An antibody Fv modelled against a MoaD/ThiS family protein

The starting design was an antibody Fv set against a MoaD/ThiS family protein from Chloroflexota, possibly a single domain of it. Its heavy chain lay on the target's strands, while its light chain covered neighbouring loops, a short helix and the C-terminal tail. All structures and effects here were computed, by predicting each complex and comparing the interfaces, and none was measured.

Target sequence: MRVTLFANFREHAGVKSFDLDLPACTTVQQAVEAIIQRYPALRRHWLNEAGEIHAHVHIFVNGEEYLTLPEAERTLLQPQDSLDFFPPVAGGQL

Starting design: VH: EVKLEESGGGLVQPGGSMKLSCVASRFSEILIIINWVRQSPEKGLEWVAQIKSKAQNFATHYAESVKGRFTISRDDSKSSVYLQMNNLRAEDTGIYYCTGILYDNWGQGTLVTVSA VL: DIVMTQAAPSVPVTPGESVSISCRSSKSLSKSKSYDLIYWFLQRPGQSPQLLIYRASILASGVPDRFSGSGSGTAFTLRISRVEAEDVGVYYCMQLLRRPFTFGAGTKLELK

Predicted complex (target, then binder):
């Protein structure tokens, strides 16, 4: 599957995008954990102390936000899927 | 920071055609999913269309009100997304914005006026 | 389509007061037990929409903490404490649960 990192996640990992080859029946949560094993600097940005995905991290599966999918973080991934990771959004000036 | 800039708006008669452009600075060549959103006094803000990136095979989605008349496309070598609008109607009048998948970055808008 | 309703077209406010802006959805915006998929925007006169709050209650980076969002399911509120002159504009809610993504009609904040 194709993984793309945006904004400061690129700097933390040192890479913009890469292919991730995971077993059949890998979930979004498991893909997150596997990426962190490869790029450990992402852990404190992506997971809380309980190992849950941070509320301000946006993950898109084939361009669809994972929270809109029926299984959310348990969504099963396919080899041809894309995963896009966005950090907390910046607002405009007030 | 990515900046988005729309262009190509103007005055057009009903039934006419127009092509809008959205140019992104610092656009990663394959990575940004782009939406068009329009704004009119009578209908307010309306989502119009989306084009996904190469990683999603450039998949597209349209609002029902524009389906069959509007075509979203992109040229990543020019950091550009386009909205081809055909068979324009008065209700298509408005300011057209491009914005990213998170809706946290908007261009300045380009005005489209469909008037006899 | 999910209809987003902002019942108040405008809200007058004196600088320094607090104000609440309401938004209702025709369907529940709760999906994965954690977050409601609703965004809040400010559009100042002559400007593009500016994201303030996402997922009902999370402030976008750089937005002052006098702004807050609350609510769940079908009823949502944007609160502004100690309103300032720069807060003038139209506030929109938007659902991102499913296409077509839809906006409320807007609530104009006016200083009195």
């Amino acid at each position: 599957m194709r993984v793309t990192l945006f904004a400061n996640f690129r700097e933390h990992a040192g890479v913009k995008s890469f292919d991730l080859d995971l077993p059949a029946c890998t979930t979004v949560q498991q893909a997150v954990e596997a990426i962190i094993q490869r790029y450990p600097a992402l852990r404190r940005h992506w997971l809380n102390e309980a190992g849950e995905i941070h509320a301000h991290v946006h993950i898109f599966v084939n361009g669809e936000e994972y929270l809109t999918l029926p299984e959310a973080e348990r969504t099963l991934l396919q080899p041809q899927d894309s995963l896009d990771f966005f950090p907390p959004v910046a607002g405009g000036q007030l | 920071e990515v900046k988005l800039e729309e262009s190509g708006g103007g005055l057009v008669q009903p039934g006419g055609s127009m092509k809008l452009s959205c140019v992104a600075s610092r656009f990663s060549e394959i990575l940004i999913i782009i939406n068009w959103v329009r704004q009119s006094p009578e209908k307010g803000l309306e989502w119009v269309a989306q084009i996904k990136s190469k990683a999603q095979n450039f998949a597209t989605h349209y609002a029902e009100s524009v389906k069959g008349r509007f075509t979203i496309s992109r040229d990543d070598s020019k950091s550009s997304v386009y909205l081809q609008m055909n068979n324009l109607r008065a209700e298509d009048t408005g300011i057209y914005y491009c914005t990213g998948i998170l809706y946290d970055n908007w261009g300045q808008g380009t005005l489209v006026t469909v008037s006899a | 389509d999910i209809v987003m309703t902002q019942a108040a077209p405008s809200v007058p406010v004196t600088p320094g007061e607090s104000v609440s802006i309401s938004c209702r959805s025709s369907k529940s915006l709760s999906k994965s037990k954690s977050y409601d998929l609703i965004y809040w925007f400010l559009q100042r006169p002559g400007q593009s929409p500016q994201l303030l709050i996402y997922r009902a209650s999370i402030l976008a980076s750089g937005v002052p903490d006098r702004f807050s969002g609350s609510g769940s399911g079908t009823a949502f509120t944007l609160r502004i404490s100690r309103v300032e002159a720069e807060d003038v504009g139209v506030y929109y809610c938007m659902q991102l649960l499913r296409r077509p993504f839809t906006f409320g009609a807007g609530t104009k904040l006016e200083l009195k």

Binder residues carry H: for the heavy chain or L: for the light, and unprefixed residues belong to the target. Numbering is sequential along each chain and follows no antibody scheme.

At the start, H:Ile101 and H:Leu102 in CDR-H3 rested on target Phe60 and Phe86. In CDR-H2, H:Gln56 hydrogen-bonded to Ser82 and Asp84, and H:Lys52 to the Asn62 backbone. Target Glu64 formed salt bridges with H:Lys52 and L:Arg99, and Glu65 with L:Arg55. Each variant was built on the best design so far, the incumbent, and compared with it.

The first variant, L:S32Y + L:R99D, was predicted to bind worse and was dropped. In CDR-L1, L:Ser32 had only grazed Ala72, whereas tyrosine lay against it and hydrogen-bonded to Arg74. In CDR-L3, however, aspartate lost the arginine's salt bridge to Glu64 and found no lasting partner. Putting an acid near an acid probably cost more than the tyrosine gained.

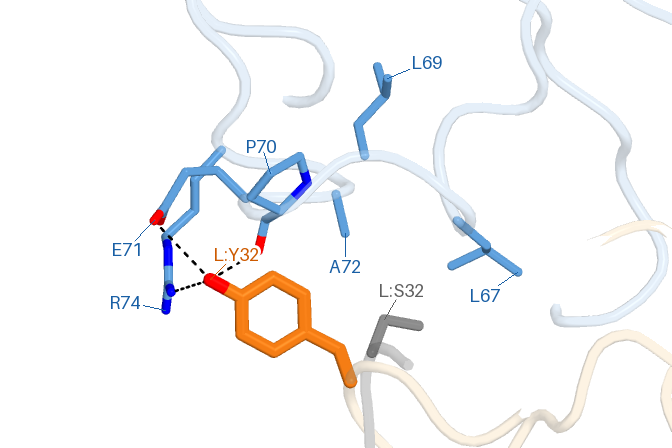
L:S32Y near target Ala72 and Arg74, with the old side chain in gray, the new one in orange and target residues in blue. Each close-up shows one of several predicted models, with close polar atoms joined by dashes; a bond that most other predictions lack is treated as absent in the text.

With H:D104N + L:K31N, predicted affinity rose, and this variant became the incumbent. H:Asn104 in CDR-H3 kept the aspartate's contact with Val89 and added a hydrogen bond to the Ala90 backbone. In CDR-L1, L:Asn31 traded the lysine's contact with Thr68 for packing on Leu67 and a bond to its backbone. H:Asn105 also reached Leu94. A neutral amide can donate to backbone carbonyls without burying a charge, which may have helped at either site.

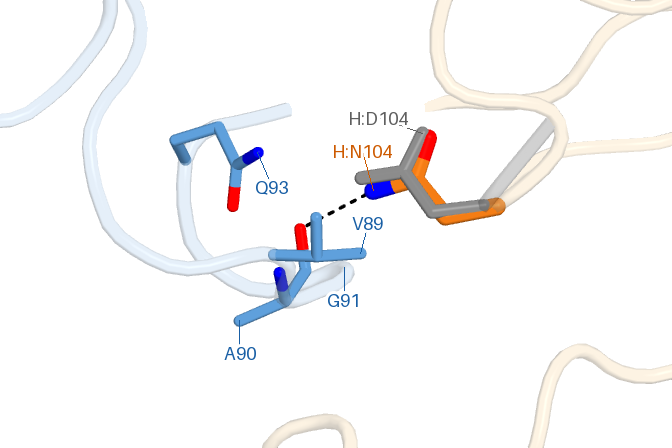
H:D104N beside target Val89 and Ala90.

H:I33Y + L:R99N was predicted to destabilize the complex severely. H:Ile33 in CDR-H1 had rested on Gly63, and tyrosine added contact with Phe60 and a hydrogen bond to Asp84. But H:Lys52 lost its bond to Asn62, and L:Asn99, short and uncharged, left Glu64 without the arginine's salt bridge. These losses seemed to outweigh the ring's new contacts, and neither replacement was kept.

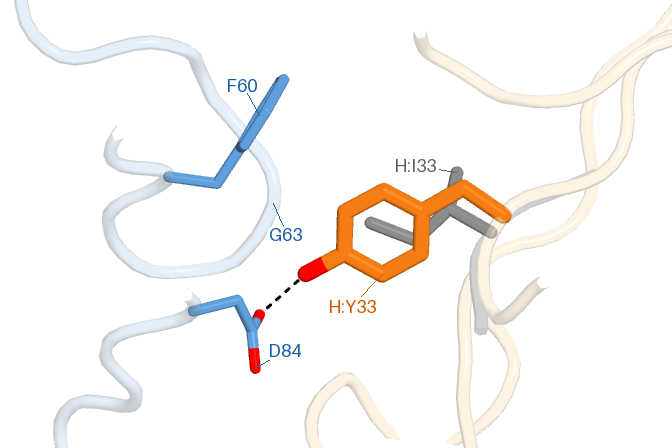
H:I33Y with target Phe60, Gly63 and Asp84.

The single replacement H:I32F was predicted to stabilize the complex and was carried forward. Isoleucine at this CDR-H1 position had touched only Phe6, while phenylalanine reached Phe6, Phe60, Asp84 and Phe86. H:Ile101 gave up its contact with Phe86, and L:Tyr54 gained one with His56. The gain belonged to this replacement alone, most likely because a broad ring covered the target's aromatic patch more fully.

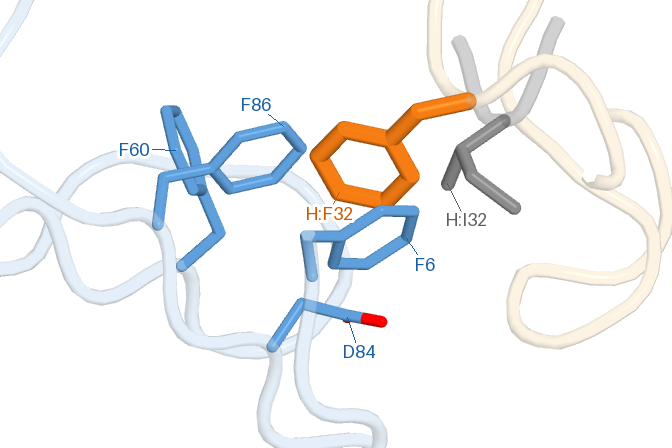
H:I32F among target Phe6, Phe60, Asp84 and Phe86.

Computed binding went down for H:I33Y + L:N31Q, so the incumbent stayed. The tyrosine again lay on Phe60 and Gly63, now bonding to the Gly63 backbone. The longer L:Gln31 moved its backbone bond from Leu67 to Thr68 and touched Thr68, Leu69 and Pro70. Meanwhile H:Lys52 lost its hold on Asn62 and Gly63, and H:Gln56 its bond to Asp84. Both variants containing H:Tyr33 had broken the bond to Asn62, suggesting that the ring crowded CDR-H2.

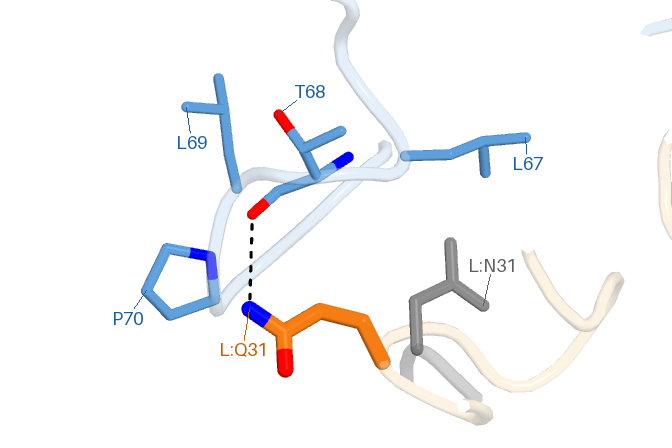
L:N31Q along target Leu67, Thr68, Leu69 and Pro70.

H:L102V + L:S32F was predicted to bind worse and was set aside. H:Leu102 had spanned His58, Phe60, Phe86 and Val89, but valine, a carbon shorter, reached neither phenylalanine. L:Phe32 leaned on Arg74 and, lacking a hydroxyl, gave up the hydrogen bond that serine had been making to the Pro70 backbone. Either loss could have explained the decline.

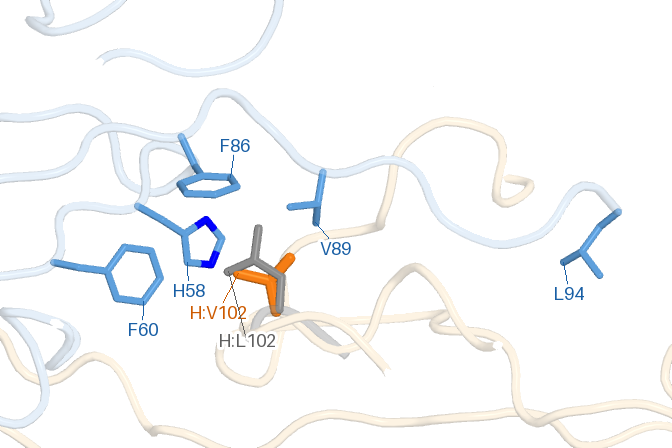
H:L102V with target His58, Phe60, Phe86 and Val89.

H:A55E left predicted affinity essentially unchanged and was not adopted. Alanine at this CDR-H2 position had brushed Ser82, and glutamate merely brushed Ser82 and Arg2. A nearby opposite charge did not yield a salt bridge, perhaps because the side chain was free to stay in solvent.

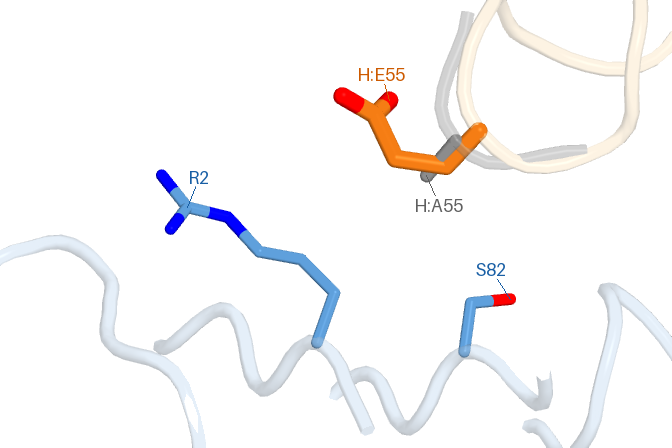
H:A55E near target Arg2 and Ser82.

For L:I58L + L:L97F, computed binding went up, and the pair entered the incumbent. In CDR-L2, leucine kept the isoleucine's contact with Ala55 and added His56. In CDR-L3, phenylalanine settled against Thr68, which leucine had hardly reached. Around them, L:Tyr54 gained a hydrogen bond to His56, and L:Asn31 bonded to the backbones of Thr68 and Leu69, although it and L:Lys33 stopped packing on Leu67, and L:Lys33 also left Glu73. The light chain appeared to seat more closely, but the credit could not be divided between the replacements.

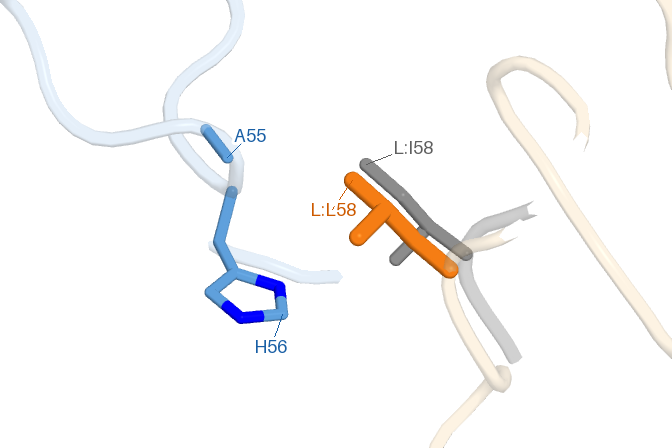
L:I58L beside target Ala55 and His56.

H:S28T + L:D36Y made no real difference to computed binding and was not retained. Neither position, in CDR-H1 and CDR-L1 respectively, had a lasting contact with the target before or after, so even exchanging an acid for a ring had little to act on.

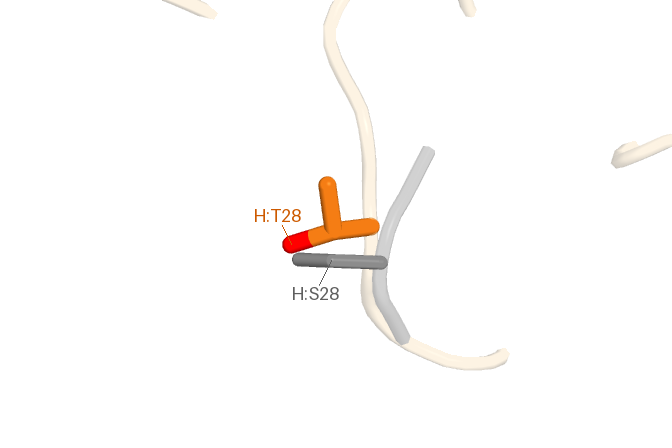
H:S28T, with no target residue near enough to be drawn.

H:E29D + H:A55E was predicted to bind about as well as the incumbent, which stayed. H:Glu29 in CDR-H1 had lain against Arg10 and formed a salt bridge with it. Aspartate kept the bridge, touched Phe6 and bonded to the Ala7 backbone, while L:Arg55 lost contact with His58. H:Glu55 again remained at the fringe. The rearranged contacts brought no net benefit.

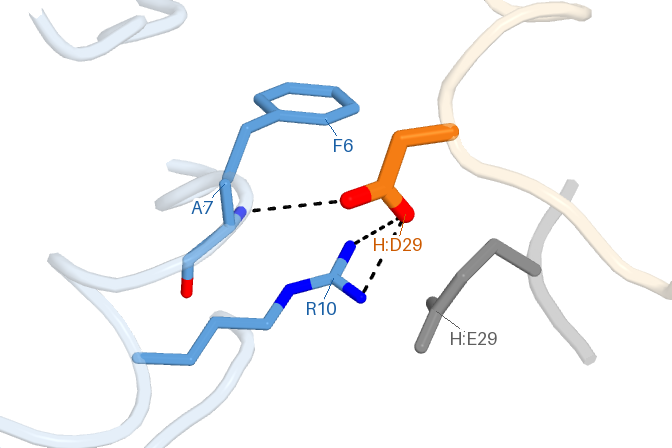
H:E29D with target Phe6, Ala7 and Arg10, the old binder overlaid on the new pose.

H:A55E was then tried alone on the current incumbent, and predicted affinity held level. The glutamate still only skimmed Arg2 and Ser82, and it was not kept. The bond from L:Tyr54 to His56 vanished without evident cost, hinting that it was marginal.

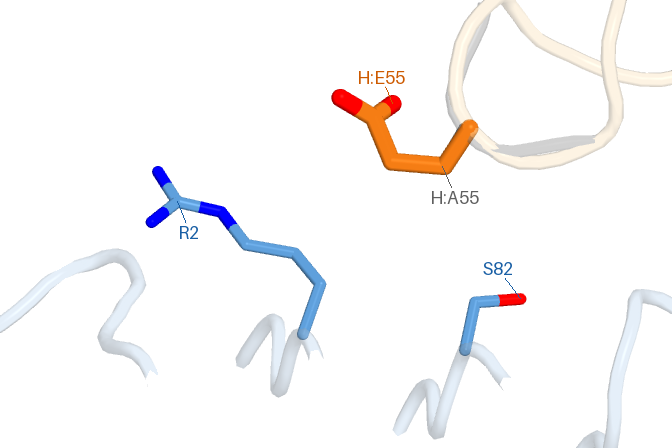
H:A55E with target Arg2 and Ser82.

With H:E29D + H:I34V, computed binding stayed much the same, as did the incumbent. Aspartate preserved the salt bridge to Arg10 without the glutamate's packing, and neither isoleucine nor valine at H:34 in CDR-H1 engaged the target. L:Ser61 gained a backbone bond to Gly91. Either length of acid seemed adequate opposite Arg10.

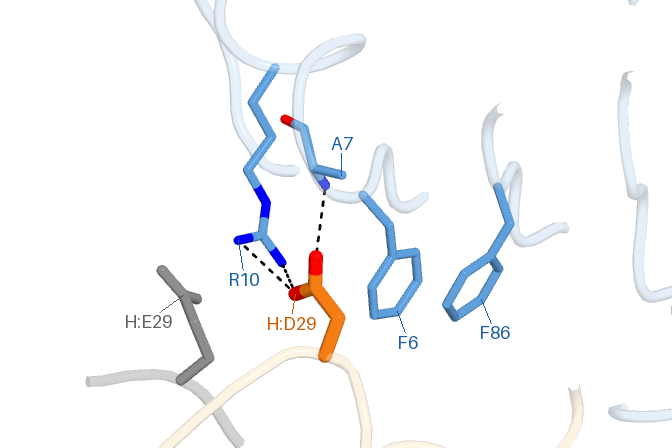
H:E29D near target Phe6, Ala7, Arg10 and Phe86, the old binder overlaid on the new pose.

Predicted affinity fell sharply with L:L37K + L:R99Y, and both were discarded. In CDR-L1, lysine exchanged the leucine's contact with Leu67 for one with Thr68 and a salt bridge to Glu65. L:Tyr99 touched and hydrogen-bonded to Glu64 but could not pair charges with it. L:Asn31 lost both backbone bonds, and L:Arg55 its bond to Val57. The lysine may have disturbed these neighbours, so that its new salt bridge could not repay the losses.

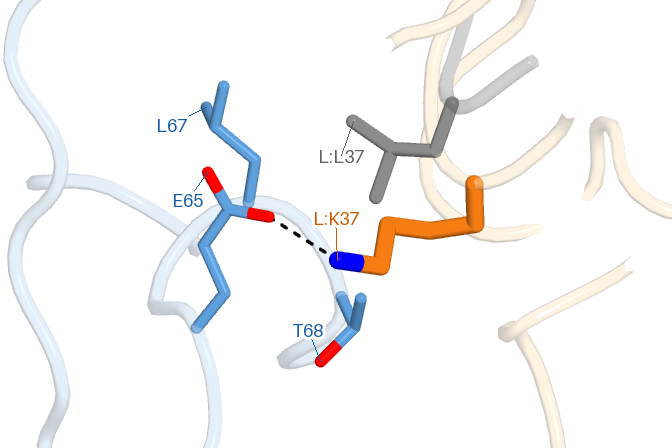
L:L37K with target Glu65, Leu67 and Thr68.

H:L102T + L:R55S was predicted to bind far worse and was rejected. The smaller, more polar H:Thr102 kept His58 and Phe86 but lost Phe60. L:Arg55 in CDR-L2 had bonded to the backbones of Ala55 and Val57, lain against His58 and Leu67, and paired with Glu65; serine did none of this. L:Asn31 also lost its bonds to Thr68 and Leu69. Removing the arginine was probably the larger blow, though it was never tested alone.

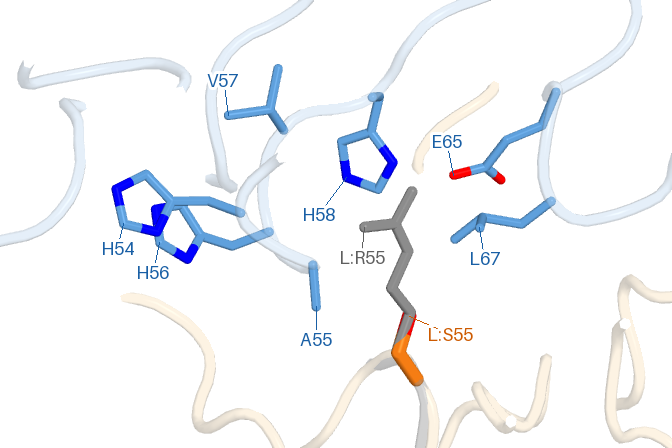
L:R55S facing target Ala55, Val57, His58, Glu65 and Leu67.

L:Y35K + L:L96D was predicted to destabilize the complex, leaving the incumbent in place. L:Tyr35 in CDR-L1 had covered Ala55 and Leu67. Lysine kept Leu67 and hydrogen-bonded to Tyr66 and the Ile53 backbone, but lost Ala55. In CDR-L3, L:Asp96 grazed Thr68 much as leucine had. The new bonds may not have made up for the lost ring, or the acid may have been uncomfortable at a formerly nonpolar site.

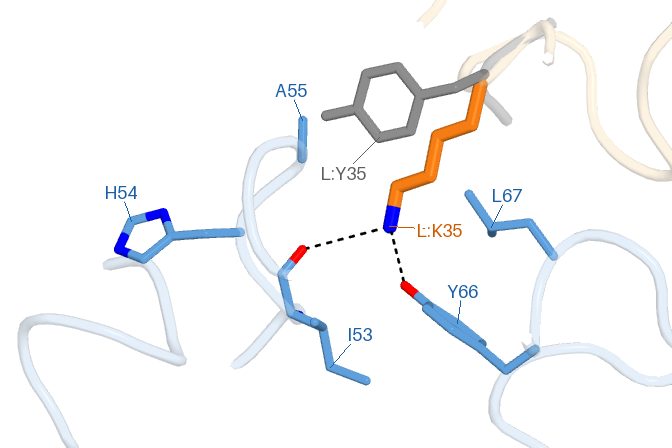
L:Y35K among target Ile53, Ala55, Tyr66 and Leu67.

L:L37M had no appreciable effect on computed binding and was not carried forward. Methionine kept the leucine's contact with Leu67 and extended to Glu65 and Thr68. The site evidently tolerated another nonpolar side chain, though wider contact did not bring a predicted gain.

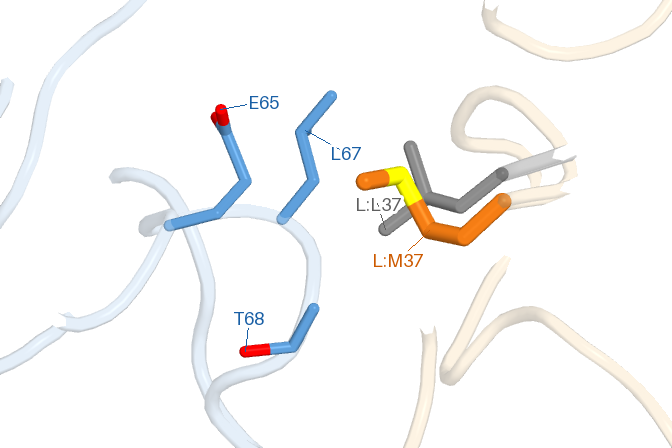
L:L37M beside target Glu65, Leu67 and Thr68.

H:E29G + L:L58H left predicted affinity about where it was and did not displace the incumbent. Glycine gave up the salt bridge to Arg10, and L:His58 kept Ala55 but lost His56. H:Asn104 also left Val89, while H:Leu31 and H:Phe32 picked up contacts with Leu94 in the tail. Either the lost contacts mattered little or the new ones offset them.

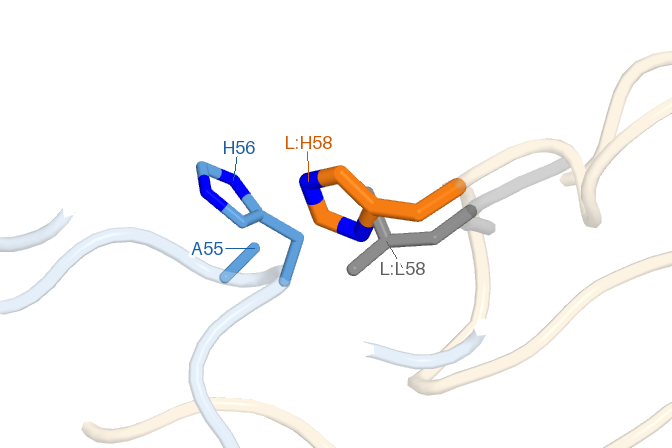
L:L58H next to target Ala55 and His56.

The best design overall carried H:I32F + H:D104N + L:K31N + L:I58L + L:L97F. It was predicted to bind far better than the start, and its interface was modelled with confidence.

Final design: VH: EVKLEESGGGLVQPGGSMKLSCVASRFSEILFIINWVRQSPEKGLEWVAQIKSKAQNFATHYAESVKGRFTISRDDSKSSVYLQMNNLRAEDTGIYYCTGILYNNWGQGTLVTVSA VL: DIVMTQAAPSVPVTPGESVSISCRSSKSLSNSKSYDLIYWFLQRPGQSPQLLIYRASLLASGVPDRFSGSGSGTAFTLRISRVEAEDVGVYYCMQLFRRPFTFGAGTKLELK

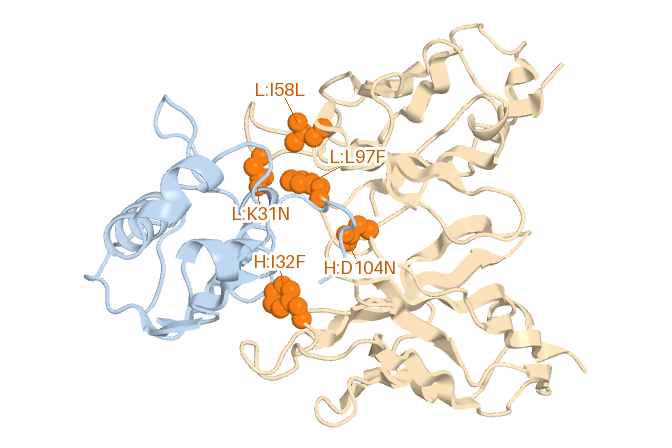
The whole final complex, with the target in pale blue, the binder in pale orange and side chains that differ from the start as orange spheres.

On this target, the predictions favor nonpolar cover for Phe6, Phe60 and Phe86, supplied by an aromatic ring at H:32 and a full-length leucine at H:102. They favor positive charge opposite Glu64 and Glu65, from H:Lys52, L:Arg99 and L:Arg55, the last also bonding to the target backbone. Every variant that removed either arginine had lower predicted affinity, although each carried a second replacement. Along Ala55, His56, Leu67 and Thr68, the favored design used nonpolar or aromatic side chains at L:35, L:37, L:58 and L:97. Asparagines at L:31 and H:104 suited the target's backbone and tail, with the caveat that they arrived together.

The predictions argue against tyrosine at H:33, where it seemed to unsettle CDR-H2, against shortening H:102, and against trading nonpolar cover of this target for lysine at L:35 or L:37. The replacements tried at H:28, H:29, H:34, H:55 and L:36 offered little either way. New contacts were a poor guide by themselves, since several variants gained them while losing established ones nearby.